Fitting a nanobody to an excisionase-family DNA-binding domain

The target, an excisionase-family DNA-binding domain from Desulfovibrio, poses a problem of mixed chemistry. At this site its helices set leucine, valine and phenylalanine beside glutamate and arginine, while the adjoining loops expose backbone. A binder has to cover the nonpolar surface without stranding those polar groups away from water or a partner.

All structures and outcomes here are computed rather than measured, with effects on binding inferred from how the modelled interfaces rank.

Target sequence: MKERLNWREACEVLGCSKSTLYRLVANGQLRAFGVGSRGRWYSRTECERFVLDRCGMAVAPLAKAGASG

Starting nanobody: QVQLQESGGGLVQPGGSLRLSCAASGSTSGIIAMGWYRQVPGKERELVATIFSVGSTVFADSARGRFTISRGNAKNTVYLQMNNLKPEDTAVYYCWSATNGYTGDSTWGQGTQVTVSS

The two are predicted to dock like this:
Amino acid sequence: MKERLNWREACEVLGCSKSTLYRLVANGQLRAFGVGSRGRWYSRTECERFVLDRCGMAVAPLAKAGASG
Amino acid sequence: QVQLQESGGGLVQPGGSLRLSCAASGSTSGIIAMGWYRQVPGKERELVATIFSVGSTVFADSARGRFTISRGNAKNTVYLQMNNLKPEDTAVYYCWSATNGYTGDSTWGQGTQVTVSS
């Protein structure tokens, strides 16, 4: 699907509420992009990796960068 | 709660194919992702492939191009088609599902053995 998500789409990927999404951004756990409030978007790839890291990772820290998701 | 049942594992020769199935039951309406991880004894569990409820897929580099992941019509079953299997694909494959990315709520199956050996 498209890479740049609005907040509704990001919430669908993450399985969370809007307030939780904004809390994740405020805590630095997820990035928001764009200029100003009207241009704000979220990375689908980053949201998907967030889910995999939180729900799928049982033991290991994140591997080094280099692989595409 | 969600329960996962894997099937389709077994012994296959190098270059062969297997199709894994994972059926979810219970409280399945909240599932946001399903997929597989695999583990070789003594090593860490690693991602193989995931399909998100929004339809996107993620593959480990080792699986990209050889494996495909799909959902059944009812969306409670996920399939992993593994082609051109190699001895290094030998592992226990665990089905996995997620329901909440914030809290990290997820469920793991019991695992199915895949052995690639001549």
């Amino acid at each position: 699907m498209k890479e740049r998500l609005n907040w509704r789409e990001a919430c669908e990927v993450l399985g969370c509420s809007k307030s939780t999404l904004y809390r994740l951004v405020a805590n630095g756990q997820l990035r928001a992009f764009g200029v100003g409030s009207r241009g704000r978007w979220y990375s689908r790839t980053e949201c998907e990796r967030f889910v995999l890291d939180r729900c799928g990772m049982a033991v290991a820290p994140l591997a080094k960068a280099g692989a595409s998701g | 709660q969600v329960q996962l049942q894997e099937s389709g594992g077994g012994l296959v020769q190098p270059g062969g194919s297997l199709r894994l199935s994972c059926a979810a039951s219970g409280s399945t309406s909240g599932i946001i992702a399903m997929g597989w991880y695999r583990q070789v004894p003594g090593k860490e569990r690693e991602l193989v492939a995931t399909i998100f409820s929004v339809g996107s897929t993620v593959f480990a580099d080792s699986a990209r191009g050889r494996f495909t992941i799909s959902r059944g019509n009812a969306k409670n079953t996920v399939y992993l088609q593994m082609n051109n299997l190699k001895p290094e694909d030998t592992a226990v494959y665990y089905c996995w599902s997620a329901t909440n990315g914030y809290t990290g709520d997820s469920t793991w199956g019991q695992g199915t053995q895949v052995t690639v050996s001549s």

Numbering is sequential along each chain and follows no antibody scheme. Every substitution is made in the template, the best nanobody so far, and is judged against it.

1. F52L, in CDR2, ranks far worse and is dropped. The binder's Phe52 lies against target Val13, Glu48 and Val51, whereas the leucine variant cannot be placed reliably on the target. Leucine is also hydrophobic, so the breadth of the flat ring is probably what matters in spanning these helical residues.

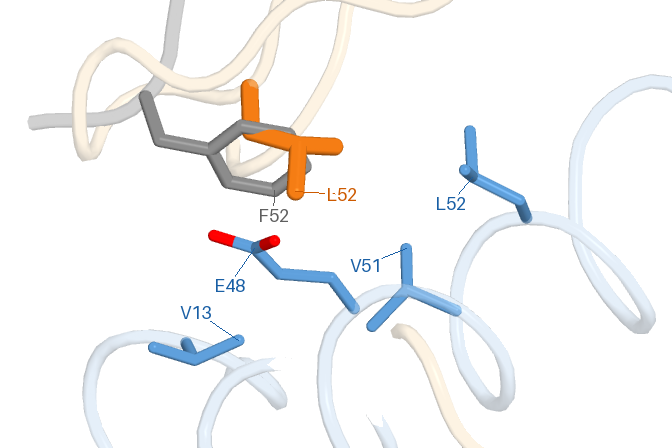
F52L is shown with the old side chain in gray, the new one in orange, and target Val13, Glu48, Val51 and Leu52 in blue. Each close-up shows one of several predicted models, with close polar atoms joined by dashes; only those that persist from model to model count as bonds in the text.

2. N100D, in CDR3, is predicted to be tolerated without gain, so the template keeps Asn100. Either side chain only grazes target Leu14, Gly15 and Cys55. Aspartate has nearly the same shape as asparagine, and its charge presumably stays in contact with water.

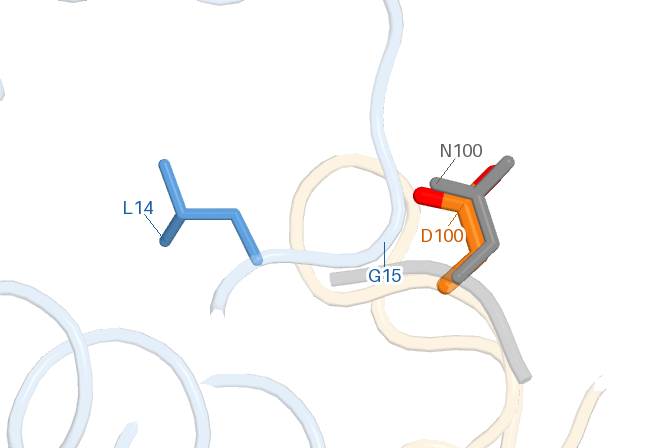
N100D is shown with target Leu14 and Gly15.

3. With G101L, in CDR3, predicted binding is stronger, and this becomes the template. Glycine offers a main-chain hydrogen bond to target Leu14. Leucine instead nestles among target Leu14, Cys16, Phe50, Val51 and Arg54, and its backbone hydrogen-bonds to that arginine. Filling this largely nonpolar patch seems to outweigh the contacts lost elsewhere, between binder Phe52 and target Val13 and between binder Tyr102 and target Leu24.

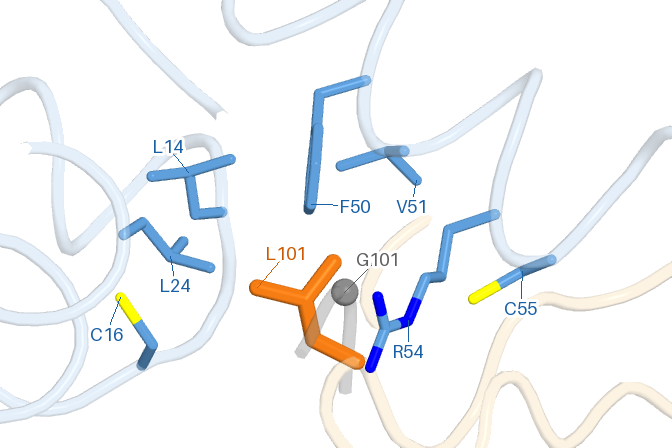
G101L is shown among target Leu14, Cys16, Phe50, Val51 and Arg54.

4. V54D/L101D ranks far worse, and neither change is kept. In the template, Val54 of CDR2 touches target Met1, Glu12 and Val13, and Leu101 occupies the nonpolar patch. The variant has no dependable binding mode. One carboxylate would approach target Glu12 and the other would shed water among hydrophobic residues, so either could be responsible.

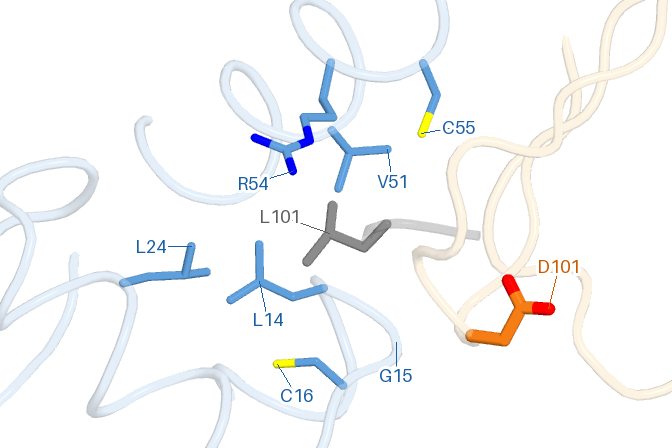
L101D, with the variant laid onto the earlier design's pose, is shown near target Leu14, Cys16, Val51 and Arg54.

5. S56G, in CDR2, leaves predicted binding about the same and is not adopted. Serine hydrogen-bonds to target Glu48, while glycine scarcely reaches that residue or target Met1. Binder Trp108 gains contact with target Met57, as binder Tyr37, Phe52 and Val54 lose target Gly56, Leu52 and Met1, respectively. The hydrogen bond appears dispensable, perhaps because water can replace it.

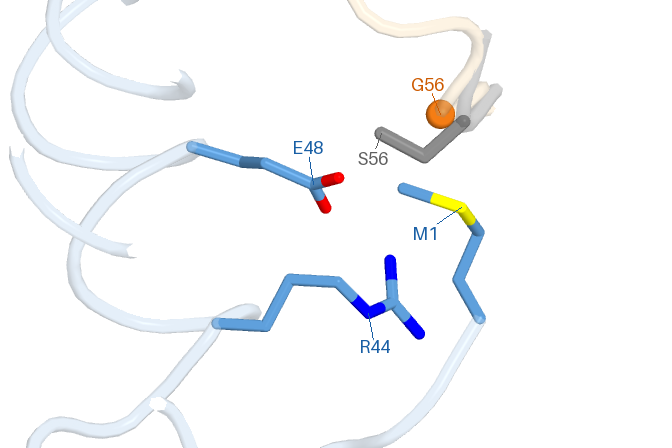
S56G is shown with target Met1, Arg44 and Glu48.

6. T103S, in CDR3, is predicted to be damaging, so Thr103 stays. Neither residue holds a consistent contact with the target, and the interface does not explain the result. Threonine's branched side chain may help shape the loop.

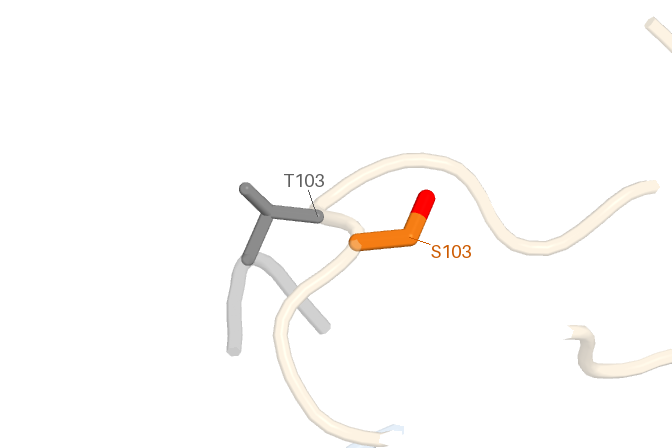
T103S is shown with no target residue close enough to draw.

7. G104A, the next position along CDR3, ranks worse and is set aside. Glycine brushes target Arg54 and Cys55, while alanine makes no lasting contact. Binder Ile32 also parts from target Leu14, binder Tyr37 from target Gly56, and the backbone of binder Tyr102 loses its hydrogen bond to target Arg54. Such scattered losses suggest that the loop relies on glycine's small size or backbone freedom.

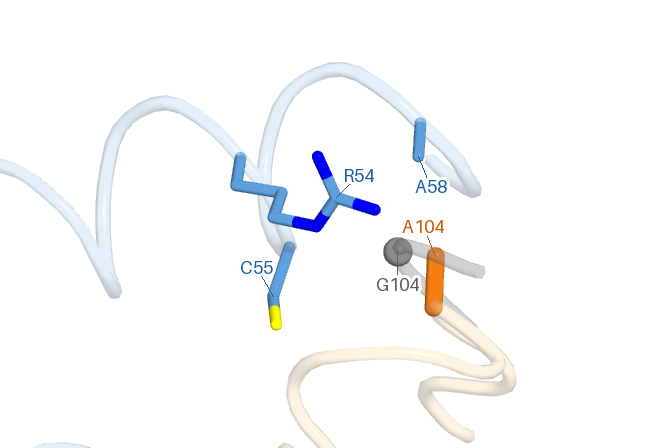
G104A is shown with target Arg54, Cys55 and Ala58.

8. S56D ranks about level with the template, which stands. In place of serine's hydrogen bond to target Glu48, aspartate lies against target Met1, Arg44 and Glu48 and forms a salt bridge with the arginine. Binder Val54 loses target Met1. The new charge also sits close to the glutamate, so attraction and repulsion plausibly cancel.

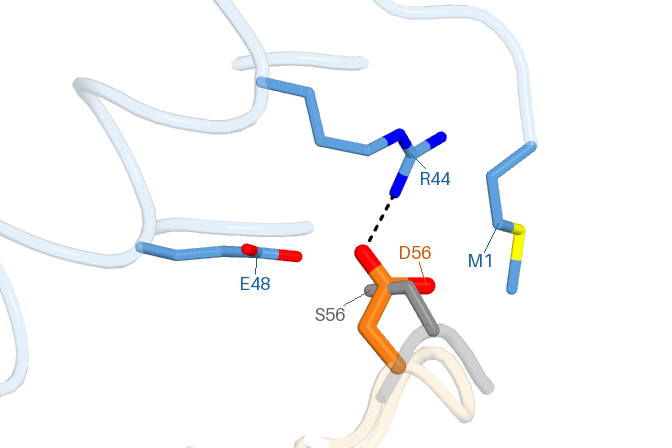
S56D is shown beside target Met1, Arg44 and Glu48.

9. For L101Y, predicted binding is weaker, and leucine is retained. Tyrosine keeps target Cys16, Phe50 and Arg54, but trades packing on target Leu14 and Val51 for Thr20 and Leu24. Its backbone hydrogen bond moves from target Arg54 to Gly15. The nanobody shifts, bringing its Asn100 onto target Gly15 and its Ile32 off target Leu14. The ring seems too long for the space leucine fills.

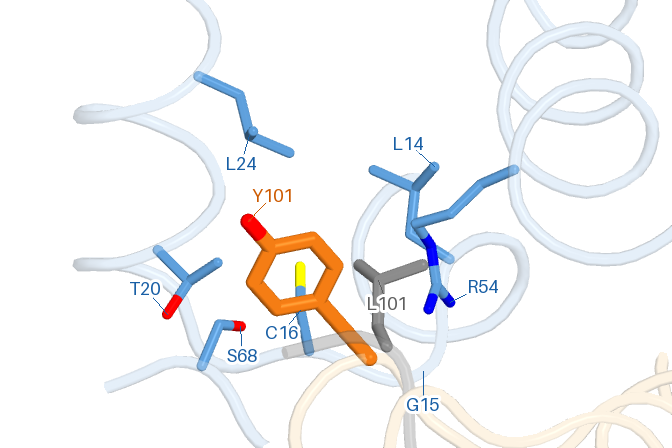
L101Y is shown among target Leu14, Gly15, Cys16, Thr20, Leu24 and Arg54.

10. S56N ranks worse, leaving the template unchanged. Asparagine hydrogen-bonds to target Glu48 just as serine does, so the contacts offer no reason for the difference.

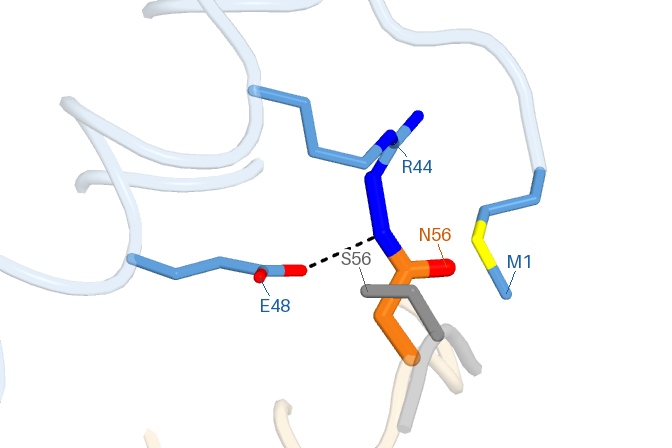
S56N is shown with target Met1, Arg44 and Glu48.

11. G104P is predicted to be damaging, and glycine remains. Of glycine's light contacts with target Arg54 and Cys55, proline keeps only the first. Binder Ile32 and Tyr37 lose target Leu14 and Gly56, respectively, and binder Trp96 loses its hydrogen bond to the backbone of target Cys55. The resemblance to alanine supports the idea that crowding or restricting this position unsettles the wider interface.

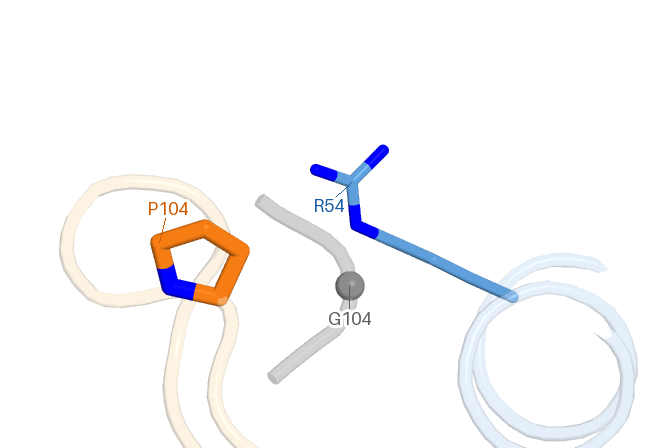
G104P is shown near target Arg54, with the old binder laid onto the new pose.

12. M34V, in CDR1, is predicted to be advantageous and joins G101L in the template. Neither methionine nor valine engages the target consistently, so the contacts leave the gain unexplained. This position usually points into a nanobody's core, where a shorter, branched residue might alter how the loops are supported.

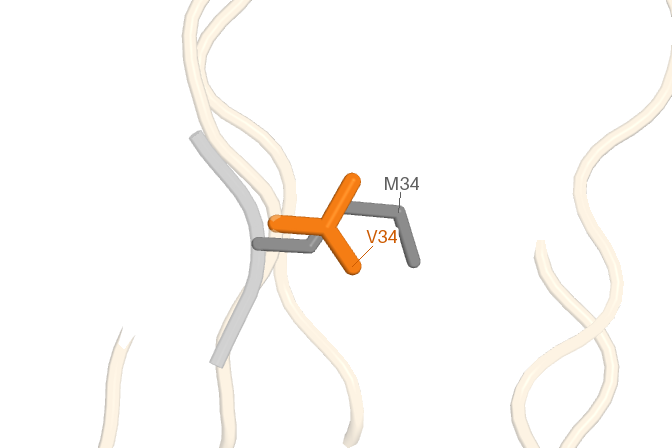
M34V is shown with no target residue near enough to draw.

13. V54T/S56G ranks better, and both CDR2 substitutions are carried forward. Threonine keeps valine's contacts with target Glu12 and Val13 but not Met1, while glycine gives up the hydrogen bond to target Glu48. A hydroxyl may suit the neighbouring glutamate better than a methyl does. S56G alone is neutral on the earlier template, but V54T is untested alone, so the gain belongs to the pair.

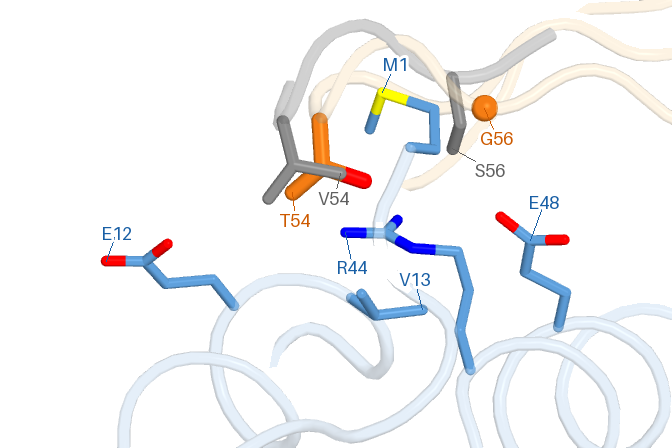
V54T/S56G is shown with target Met1, Glu12, Val13, Arg44 and Glu48.

14. With N100T, predicted binding is far weaker, so Asn100 stays. Asparagine here just skims target Cys55, and threonine skims target Gly15 as well. The larger changes lie nearby: binder Ile32 loses target Leu14, and binder Leu101 loses both target Cys16 and its backbone hydrogen bond to target Arg54. Since aspartate is tolerated in round 2, branching next to the backbone may be what disturbs the seating of Leu101.

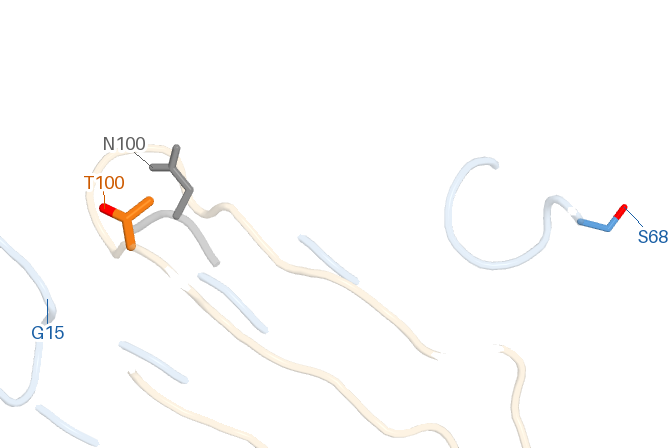
N100T is shown with target Gly15 and Ser68.

15. I32V/A98Y, in CDR1 and CDR3, ranks far worse and is discarded. Isoleucine covers target Leu14, Gly15 and Val51, but valine reaches only the first. Tyrosine adds target Val51 to alanine's contact with target Cys55. The nanobody moves, and although its Asn100 gains target Gly15, its Leu101 loses target Leu14. Its Trp96 also loses target Gly56 and the hydrogen bond to target Cys55. The ring may act as a wedge, though the two effects cannot be separated.

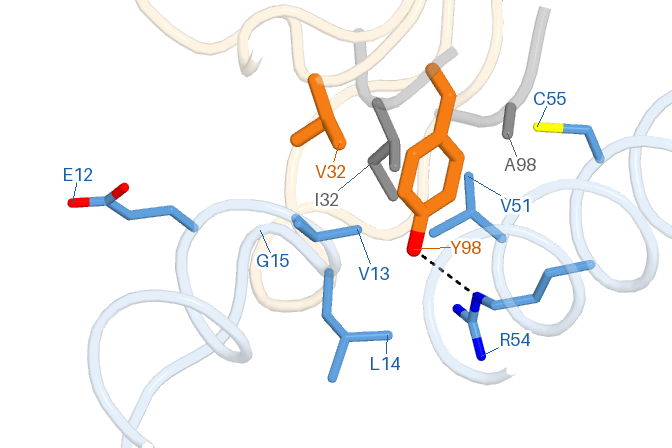
I32V/A98Y is shown among target Leu14, Gly15, Val51, Arg54 and Cys55.

16. F52R/T54V is predicted to be severely damaging, and the template stands. Binder Phe52 rests on target Glu48, Val51 and Leu52, and binder Thr54 on target Glu12 and Val13, but the variant yields no trustworthy arrangement. Valine at position 54 is accommodated in earlier templates, so suspicion falls on arginine, whose charge would face nonpolar side chains despite the nearby glutamate.

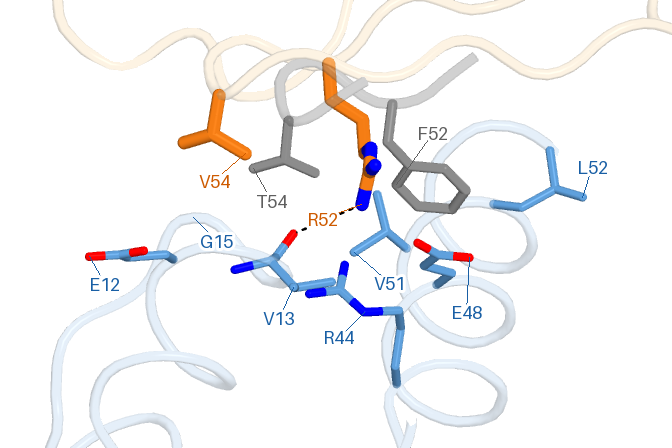
F52R/T54V is shown with target Glu12, Val13, Arg44, Glu48, Val51 and Leu52.

17. T99R/Y102F, both in CDR3, ranks far worse and is not kept. Binder position 99 has no stable target contact either way, and phenylalanine preserves tyrosine's backbone hydrogen bond to target Arg54. However, binder Ile32 loses target Gly15 and binder Leu101 loses target Cys16. An indirect effect on the loop is plausible, from the added arginine, the missing hydroxyl or both.

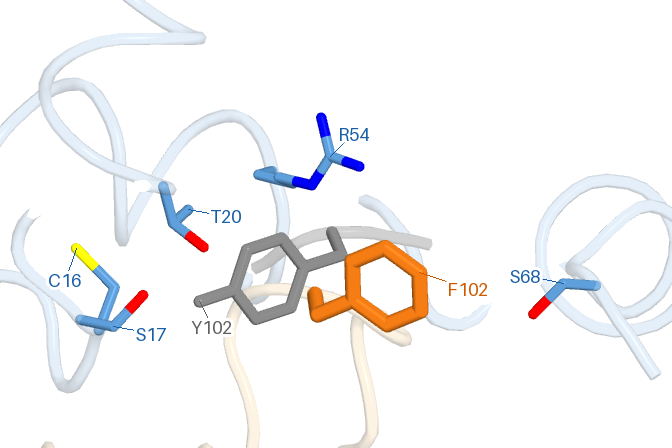
Y102F is shown near target Cys16, Ser17, Thr20 and Arg54.

18. T54S is predicted to be tolerated, ranking about the same, and threonine is retained. Serine keeps the contact with target Val13 but not Glu12, while binder Ser106 gains packing against target Cys55. Threonine's methyl group appears to matter little.

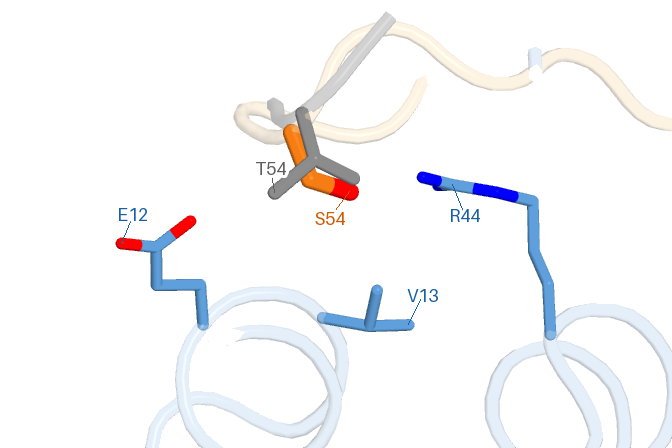
T54S is shown with target Glu12, Val13 and Arg44.

19. F52W gives weaker predicted binding, so Phe52 remains. Tryptophan keeps the contacts with target Glu48, Val51 and Leu52 and adds target Val13, so lost packing is not the explanation. The larger ring may simply fit less comfortably.

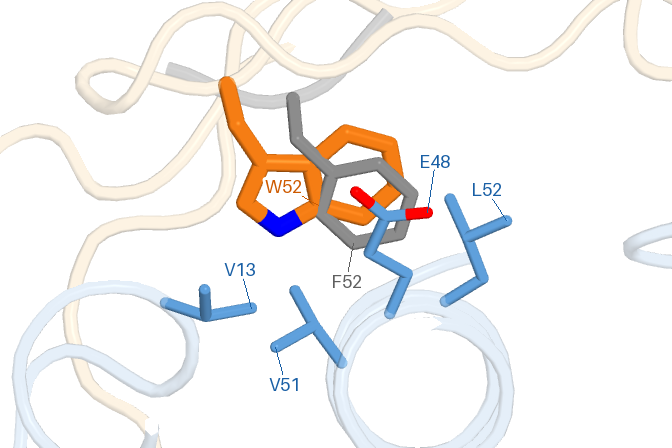
F52W is shown against target Val13, Glu48, Val51 and Leu52.

The best design is the template from round 13, carrying M34V/V54T/S56G/G101L. It ranks far better than the starting nanobody, and its interface is predicted with confidence.

Final sequence: QVQLQESGGGLVQPGGSLRLSCAASGSTSGIIAVGWYRQVPGKERELVATIFSTGGTVFADSARGRFTISRGNAKNTVYLQMNNLKPEDTAVYYCWSATNLYTGDSTWGQGTQVTVSS

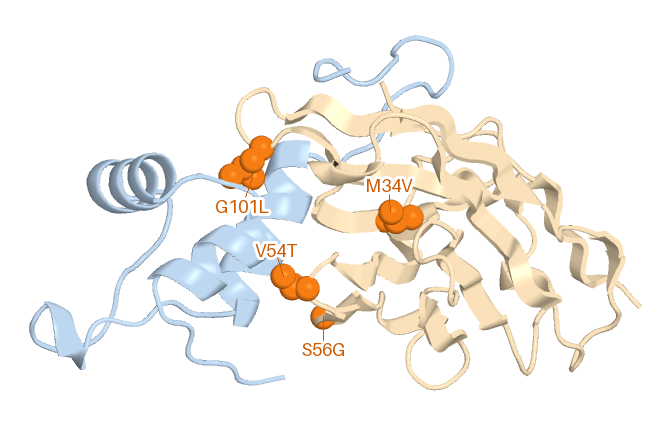
The whole final complex is shown with the target in pale blue, the binder in pale orange, and the side chains that differ from the start as orange spheres.

For this target, the predictions favor hydrophobic anchors of well-matched size: binder Leu101 among target Leu14, Cys16, Phe50, Val51 and Arg54, and binder Phe52 over target Glu48, Val51 and Leu52. Around them, binder Ile32 covers target Leu14, Gly15 and Val51, and binder Trp96 and Ala98 meet target Cys55. Hydrogen bonds run from the CDR3 backbone to target Arg54, and from binder Trp96 and Ser106 to the backbone of target Cys55. Binder Thr50 and Val58 on target Leu52, and binder Tyr37 and Trp108 on target Met57, complete the modelled surface, though no round tests them.

At the binder's rim, the predictions favor threonine or serine at 54 together with glycine at 56. They also prefer Val34, Asn100, Thr103 and Gly104, which hardly meet the target and may hold the loops in shape. They argue against larger rings at either anchor, leucine at 52, asparagine at 56, threonine at 100, and alanine or proline at 104. Charge at the anchors and bulk at 98 also look unfavorable, although that evidence comes only from paired substitutions.